Biochemist: The residue that catches my eye is a loop phenylalanine with a second phenylalanine right beside it. It belongs to our target, a right-handed beta helix domain-containing protein from a Candidatus Woesearchaeota archaeon, of which this may be just one domain.

The target sequence is: MFENNNINANKSCINMNSSFWNTFKNNKLQNAFFCILLKGSVLDKIYATNTTNCYYGALIHESEGVLVDRAIFRDGVFGILLTNSTLVQITEATINNNDKNGVAFELRSFNNSLSDSSITNNQGHGVKLNFFTHHNTISNNEITNNGGYGIYMDFYATSNTIQNNDLSGNTQGTYYEGDFCTGNTFTGNTP

The starting design, a helical minibinder of 64 residues, is: MSEETRKLIRETADELLEYAKKGKTKEHHKLKDEAEENPDIKENLKDFYEELTEKLVDWFSKNN

Structural biologist: That is the target's F33, next to F34. The site runs across strands and loops, mixing aromatic rings with charged residues such as K39, K100 and R108. All the structures and effects we discuss come from computation, not experiment. Each mutant is compared with the parent, meaning the best design up to that point.

Biochemist: What does H29V do, in the binder's second helix?

Structural biologist: It gives a better predicted binder and becomes the parent. H29 hydrogen-bonds to the target's Y55 and lies against Y55 and K100. Valine keeps the Y55 contact and trades K100 for V77, while the binder's H28 picks up a hydrogen bond to Y55. Farther off, the binder's Y49 loses touch with the target's E106. I infer that a nonpolar side chain suits the surface formed by Y55 and V77.

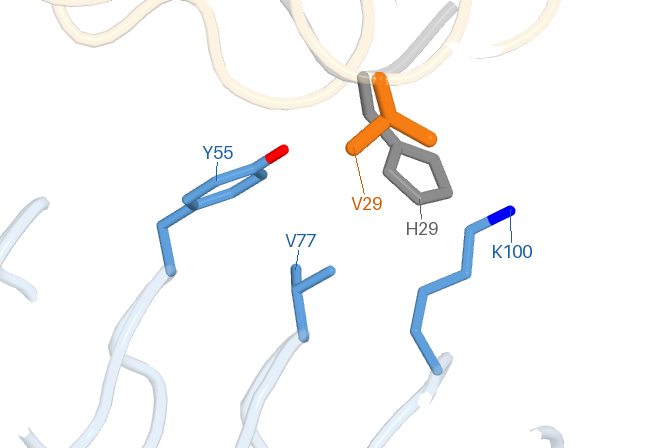
H29V is shown with the old side chain in gray, the new one in orange, and target residues Y55, V77 and K100 in blue. Dashes in these pictures mark polar contacts in a single prediction; a bond that most other predictions lack is treated as absent in the text.

Biochemist: And K62E, near the end of the fourth helix?

Structural biologist: Predicted affinity is essentially unchanged, so the parent stays. Neither lysine nor glutamate makes a lasting contact with the target. The binder's D58 forms a salt bridge with the target's K39 in this mutant, without any evident net benefit.

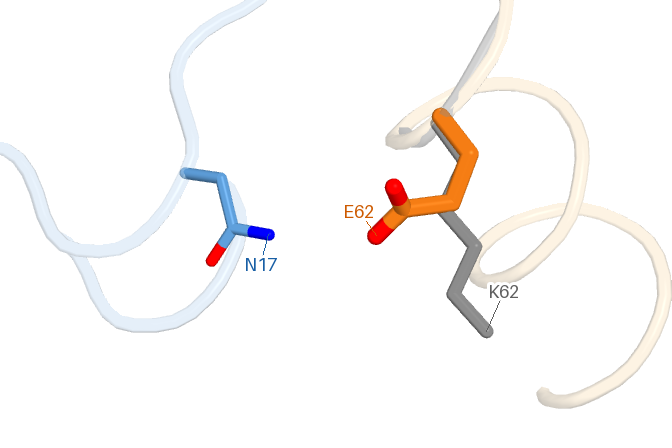
Binder change K62E is seen near the target's N17.

Biochemist: What about its neighbor, with S61V?

Structural biologist: The modelled interaction gets much weaker, and we keep serine. S61 only grazes the target's N15, N17, L37 and K39, whereas valine presses against N17 and K39. A branched, nonpolar group may crowd these polar side chains. Closer contact is not necessarily better contact.

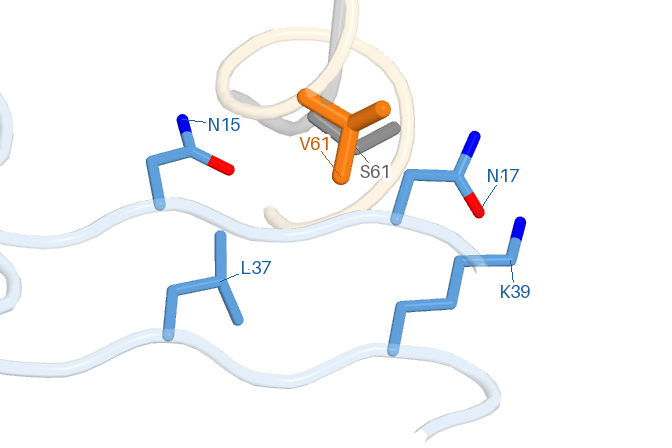
S61V appears with target residues N15, N17, L37 and K39.

Biochemist: How does L56I fare, in the same helix?

Structural biologist: It is computed to be unfavorable, so leucine remains. Both isomers rest on the target's F33 and F34, and the binder's Y49 even regains E106, so the contacts don't explain the loss. Isoleucine branches closer to the backbone, which might fit the rings or the helix less comfortably.

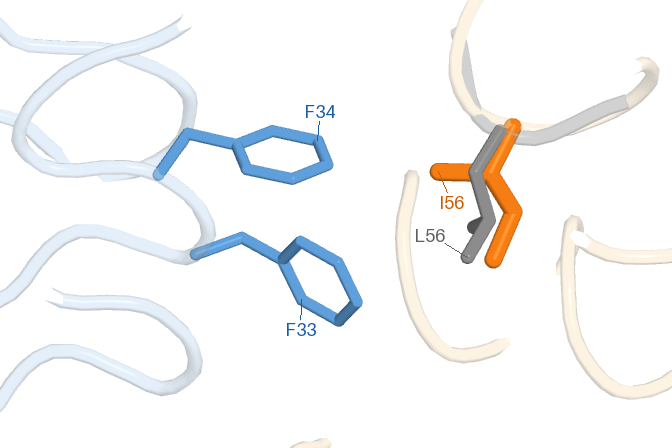
L56I is drawn beside the target's F33 and F34.

Biochemist: Back at position 29, what happens with V29L?

Structural biologist: Predicted affinity increases, and this mutant is the new parent. Valine touches the target's Y55 and V77, while leucine touches V77 and K100. The longer side chain probably reaches the hydrocarbon stretch of the lysine while still covering V77. The binder's H28 loses its hydrogen bond to Y55, so the gain does not depend on that bond.

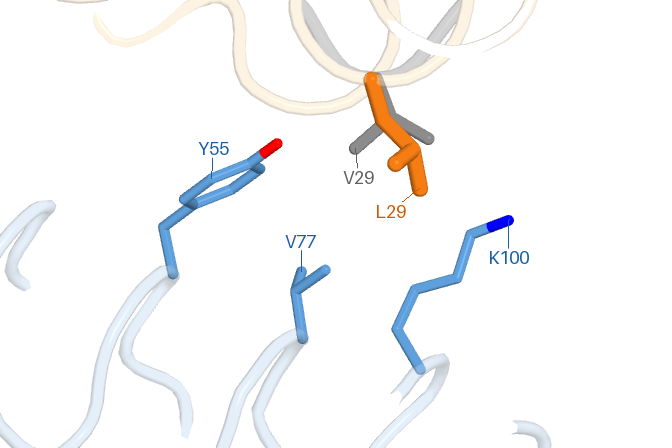
V29L is shown among target residues Y55, V77 and K100.

Biochemist: And L29F?

Structural biologist: That is a far poorer predicted binder, so L29 stays. Phenylalanine meets the same target residues, V77 and K100, and the binder's Y49 again contacts E106. Nothing in those pairings accounts for so large a drop. My inference is that a broad, rigid ring fits badly where an aliphatic side chain can settle in.

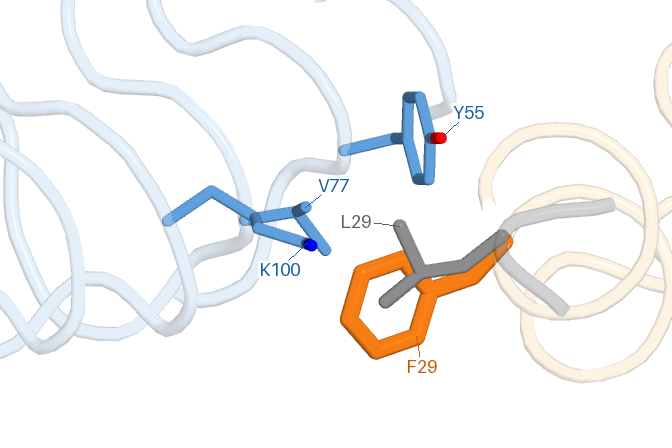
L29F is pictured with the target's Y55, V77 and K100.

Biochemist: What comes of F60Y, in the fourth helix?

Structural biologist: The modelled interaction weakens, and the parent is retained. F60 lies against the target's K11, F33 and F34, with a backbone hydrogen bond to N15. Tyrosine preserves all of this, and the Y49 contact with E106 reappears, so the cause isn't obvious. The added hydroxyl may be short of room, or shielded from water without a good partner.

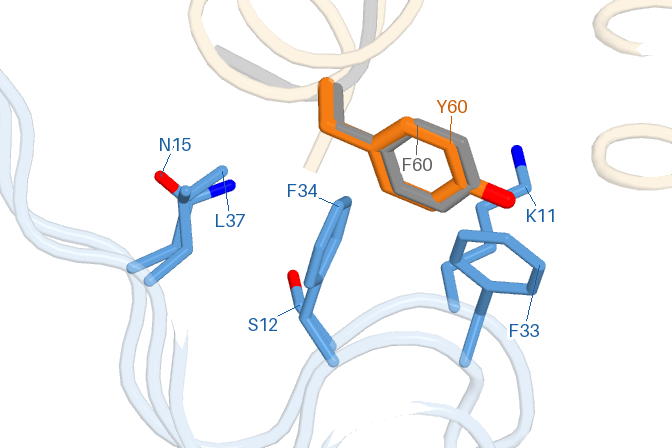
F60Y is displayed with target residues K11, S12, N15, F33, F34 and L37.

Biochemist: What does H28F do in the second helix?

Structural biologist: Predicted affinity decreases, so we keep histidine. Either ring sits against the target's F33 and Y55. The partners alone give no explanation, though the smaller, polar imidazole may fit this spot better. The binder's Y49 touches E106 here too, a contact that is clearly no guarantee of improvement.

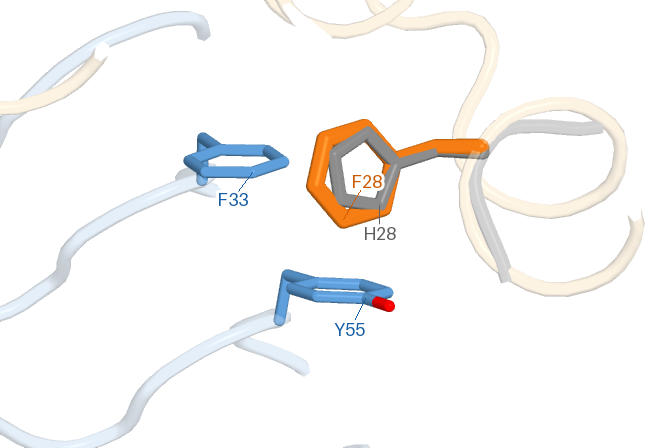
H28F is seen alongside the target's F33 and Y55.

Biochemist: How about K7E, in the first helix?

Structural biologist: It is computed to be neutral, leaving the parent as it is. Position 7 has no persistent contact with the target as lysine or glutamate, which is presumably why reversing its charge matters so little.

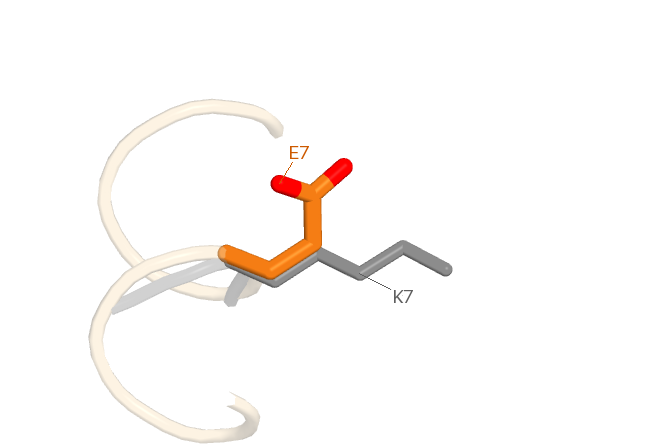
K7E is shown with no target residue close enough to be drawn.

Biochemist: And A20P, farther along that helix?

Structural biologist: The change is computed to be strongly unfavorable and is dropped. A20 rests its methyl group on the target's F33. With proline, there is no reliable prediction of how the binder sits, so I can't describe new contacts. Proline lacks the backbone NH a helix uses for hydrogen bonding, and it may also be too bulky here.

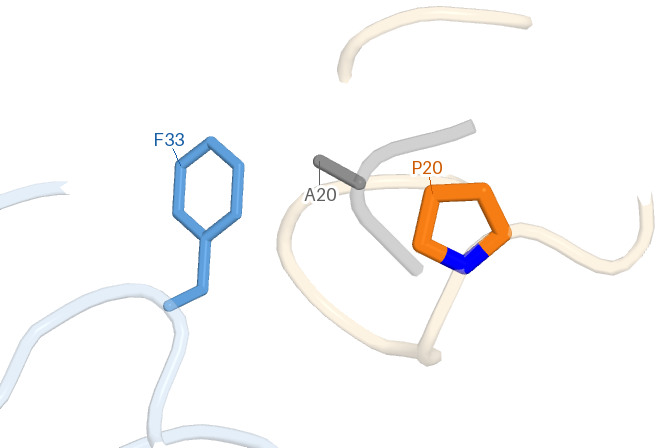
The A20P mutant is laid onto the parent's pose, next to the target's F33.

Biochemist: What is the effect of E54M, in the fourth helix?

Structural biologist: Predicted affinity stays about level, and E54 is kept. The glutamate hydrogen-bonds to the target's H61 but also sits near the like charge of the target's E62. Methionine makes no stable contact. Losing an attraction and a repulsion together may cancel out, or both may be minor.

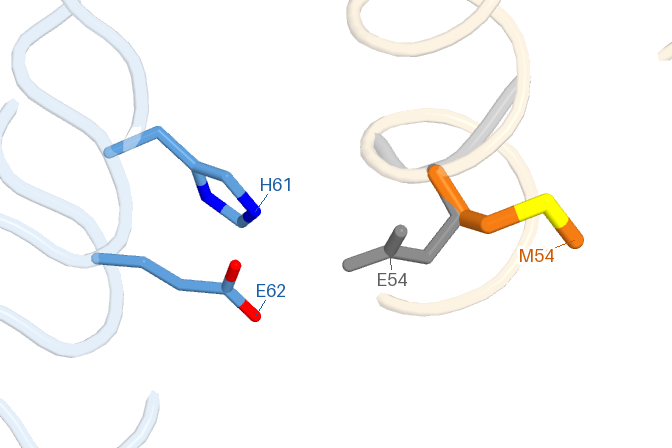
E54M is drawn with target residues H61 and E62.

Biochemist: What about L29E?

Structural biologist: This mutant is a poorer predicted binder, so leucine holds its place. Glutamate forms a salt bridge with the target's K100 and lies against K100 and Y55, but gives up V77. The ion pair apparently cannot repay the lost nonpolar contact. Charged groups pay a price for shedding water, and K100 already has a partner in the binder's D33.

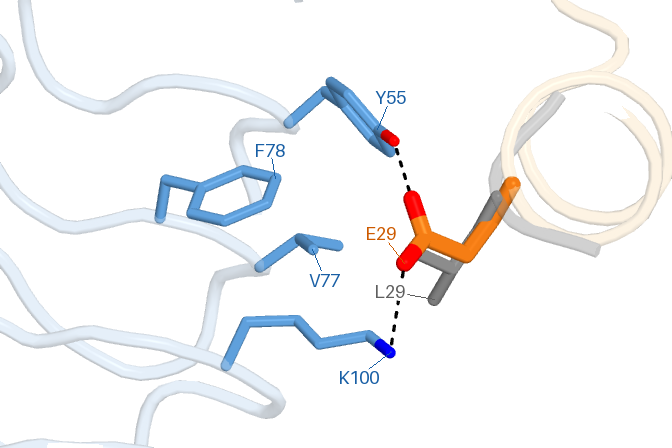
L29E appears among the target's Y55, V77, F78 and K100.

Biochemist: How does F60M turn out?

Structural biologist: Predicted affinity decreases sharply, and F60 stays. The parent's ring engages the target's K11, F33 and F34, but with methionine the binder cannot be placed with confidence. Being hydrophobic seems insufficient here, perhaps because a flexible chain cannot stand in for a flat aromatic face.

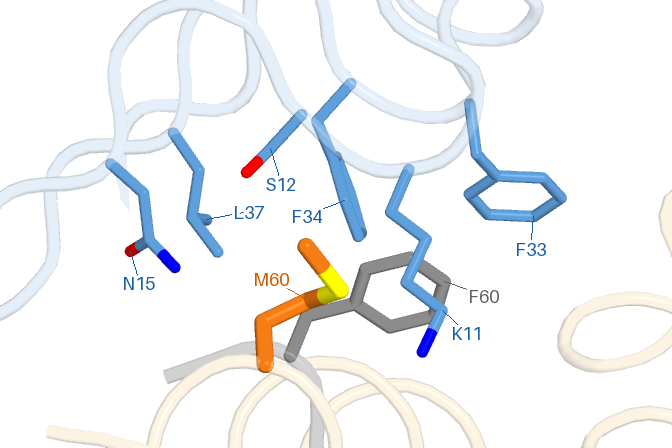
The F60M mutant is superimposed on the parent's pose, with target residues including K11, N15, F33 and F34.

Biochemist: And E54R?

Structural biologist: The modelled interaction is about as strong as before, so the parent carries on. Arginine removes both the hydrogen bond to the target's H61 and the like charge near its E62. It could in principle pair with E62, but it settles on no partner. With glutamate, methionine and arginine faring alike, position 54 seems to contribute little.

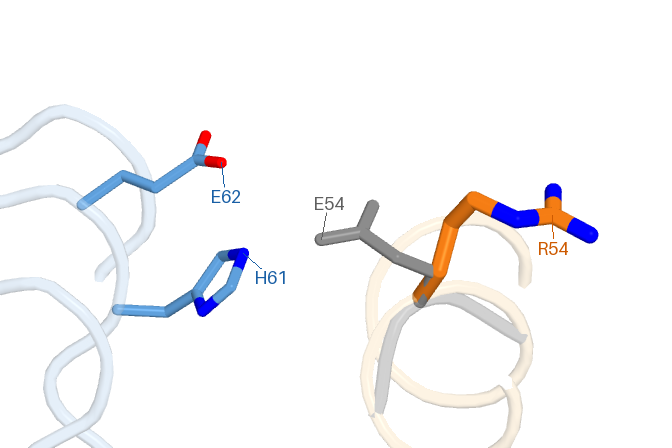
E54R is pictured near the target's H61 and E62.

Biochemist: What happens with A20D?

Structural biologist: It is a much poorer predicted binder, and alanine is retained. No trustworthy binding arrangement emerges. Aspartate would put a negative charge where the methyl group meets the target's F33, and it is also a weak helix former. Together with proline, it suggests a need for something small, nonpolar and comfortable in a helix.

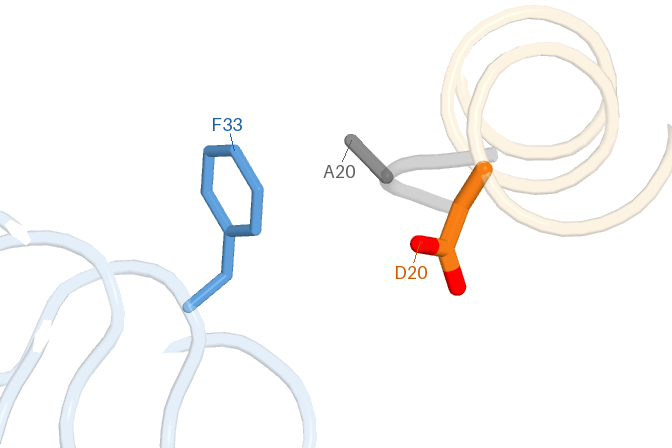
The A20D mutant is overlaid on the parent's pose beside the target's F33.

Biochemist: What does K46M do, in the fourth helix?

Structural biologist: The modelled interaction gets stronger, making this mutant the parent. K46 lies on the target's F131 and F132, with its positive charge close to R108. Methionine keeps both rings, adds the target's L107 and carries no charge, while the binder's Y49 recovers E106. Relief of repulsion and fuller nonpolar contact are both plausible causes, and this change can't separate them.

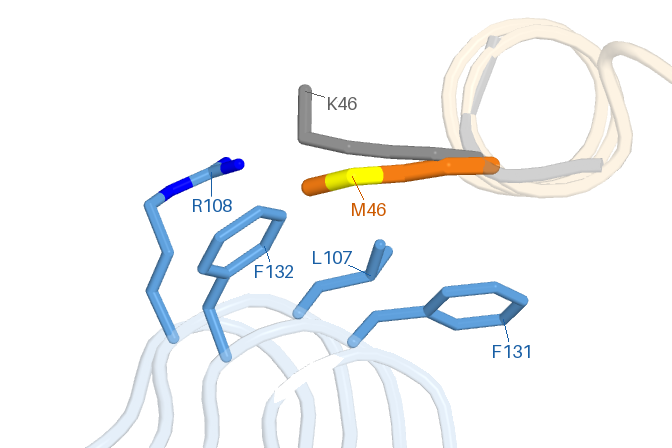
K46M is shown with target residues L107, R108, F131 and F132.

Biochemist: And F60R?

Structural biologist: That is computed to be highly unfavorable, so the parent stands. The prediction offers no dependable placement for this mutant. Arginine would replace the ring against the target's F33 and F34 with a flexible chain and bring a positive charge near K11. As with tyrosine and methionine, the likely lesson is that this spot suits a plain aromatic ring.

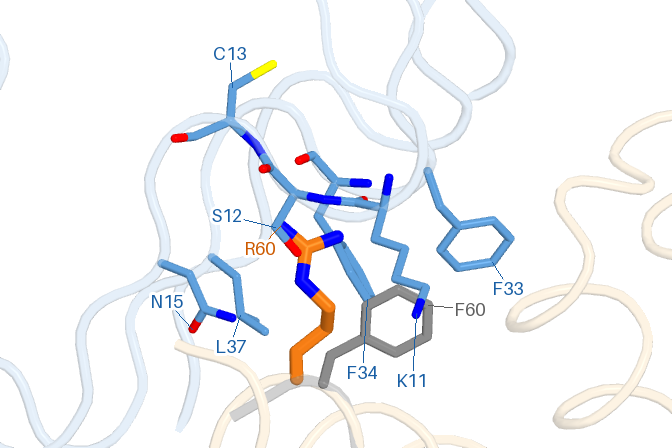
The F60R mutant is laid onto the parent's pose, with target residues including K11, N15, F33 and F34.

Biochemist: Which design comes out best overall?

Structural biologist: It is H29L/K46M, with position 29 reached by way of valine. It is a far better predicted binder than the starting design, and its interface is modelled with confidence.

Its sequence is: MSEETRKLIRETADELLEYAKKGKTKEHLKLKDEAEENPDIKENLMDFYEELTEKLVDWFSKNN

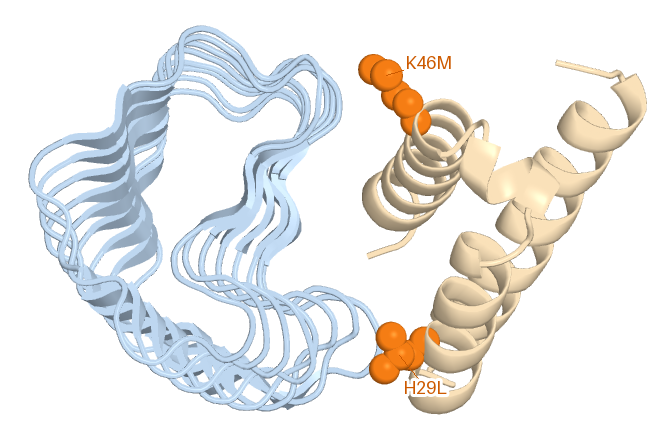
The final complex has the target in pale blue, the binder in pale orange, and the side chains that differ from the start as orange spheres.

Biochemist: So what does this target want from a binder?

Structural biologist: The predictions favor well-fitted, mostly nonpolar side chains on three patches. Around the target's F33 and F34, they favor phenylalanine at binder position 60, leucine at 56, a small alanine at 20 and histidine at 28, which also meets Y55. Against the target's V77 and K100, position 29 does best with a medium-sized aliphatic side chain, leucine ahead of valine. Against the target's L107, F131 and F132, position 46 favors uncharged methionine over lysine.

The binder's T25, L45, Y49, V57 and W59 add further contact, and its D33 and E50 form salt bridges with the target's K100 and R108, though none of these is tested by a change. Binder positions 7, 54 and 62 tolerate charge reversal.

The predictions argue against replacing F60, putting proline or aspartate at 20, or exchanging the small, polar S61 for valine. They also disfavor isoleucine at 56, phenylalanine at 28, and phenylalanine or glutamate at 29. On this surface they appear to reward a close match of shape more than extra bulk or an added salt bridge.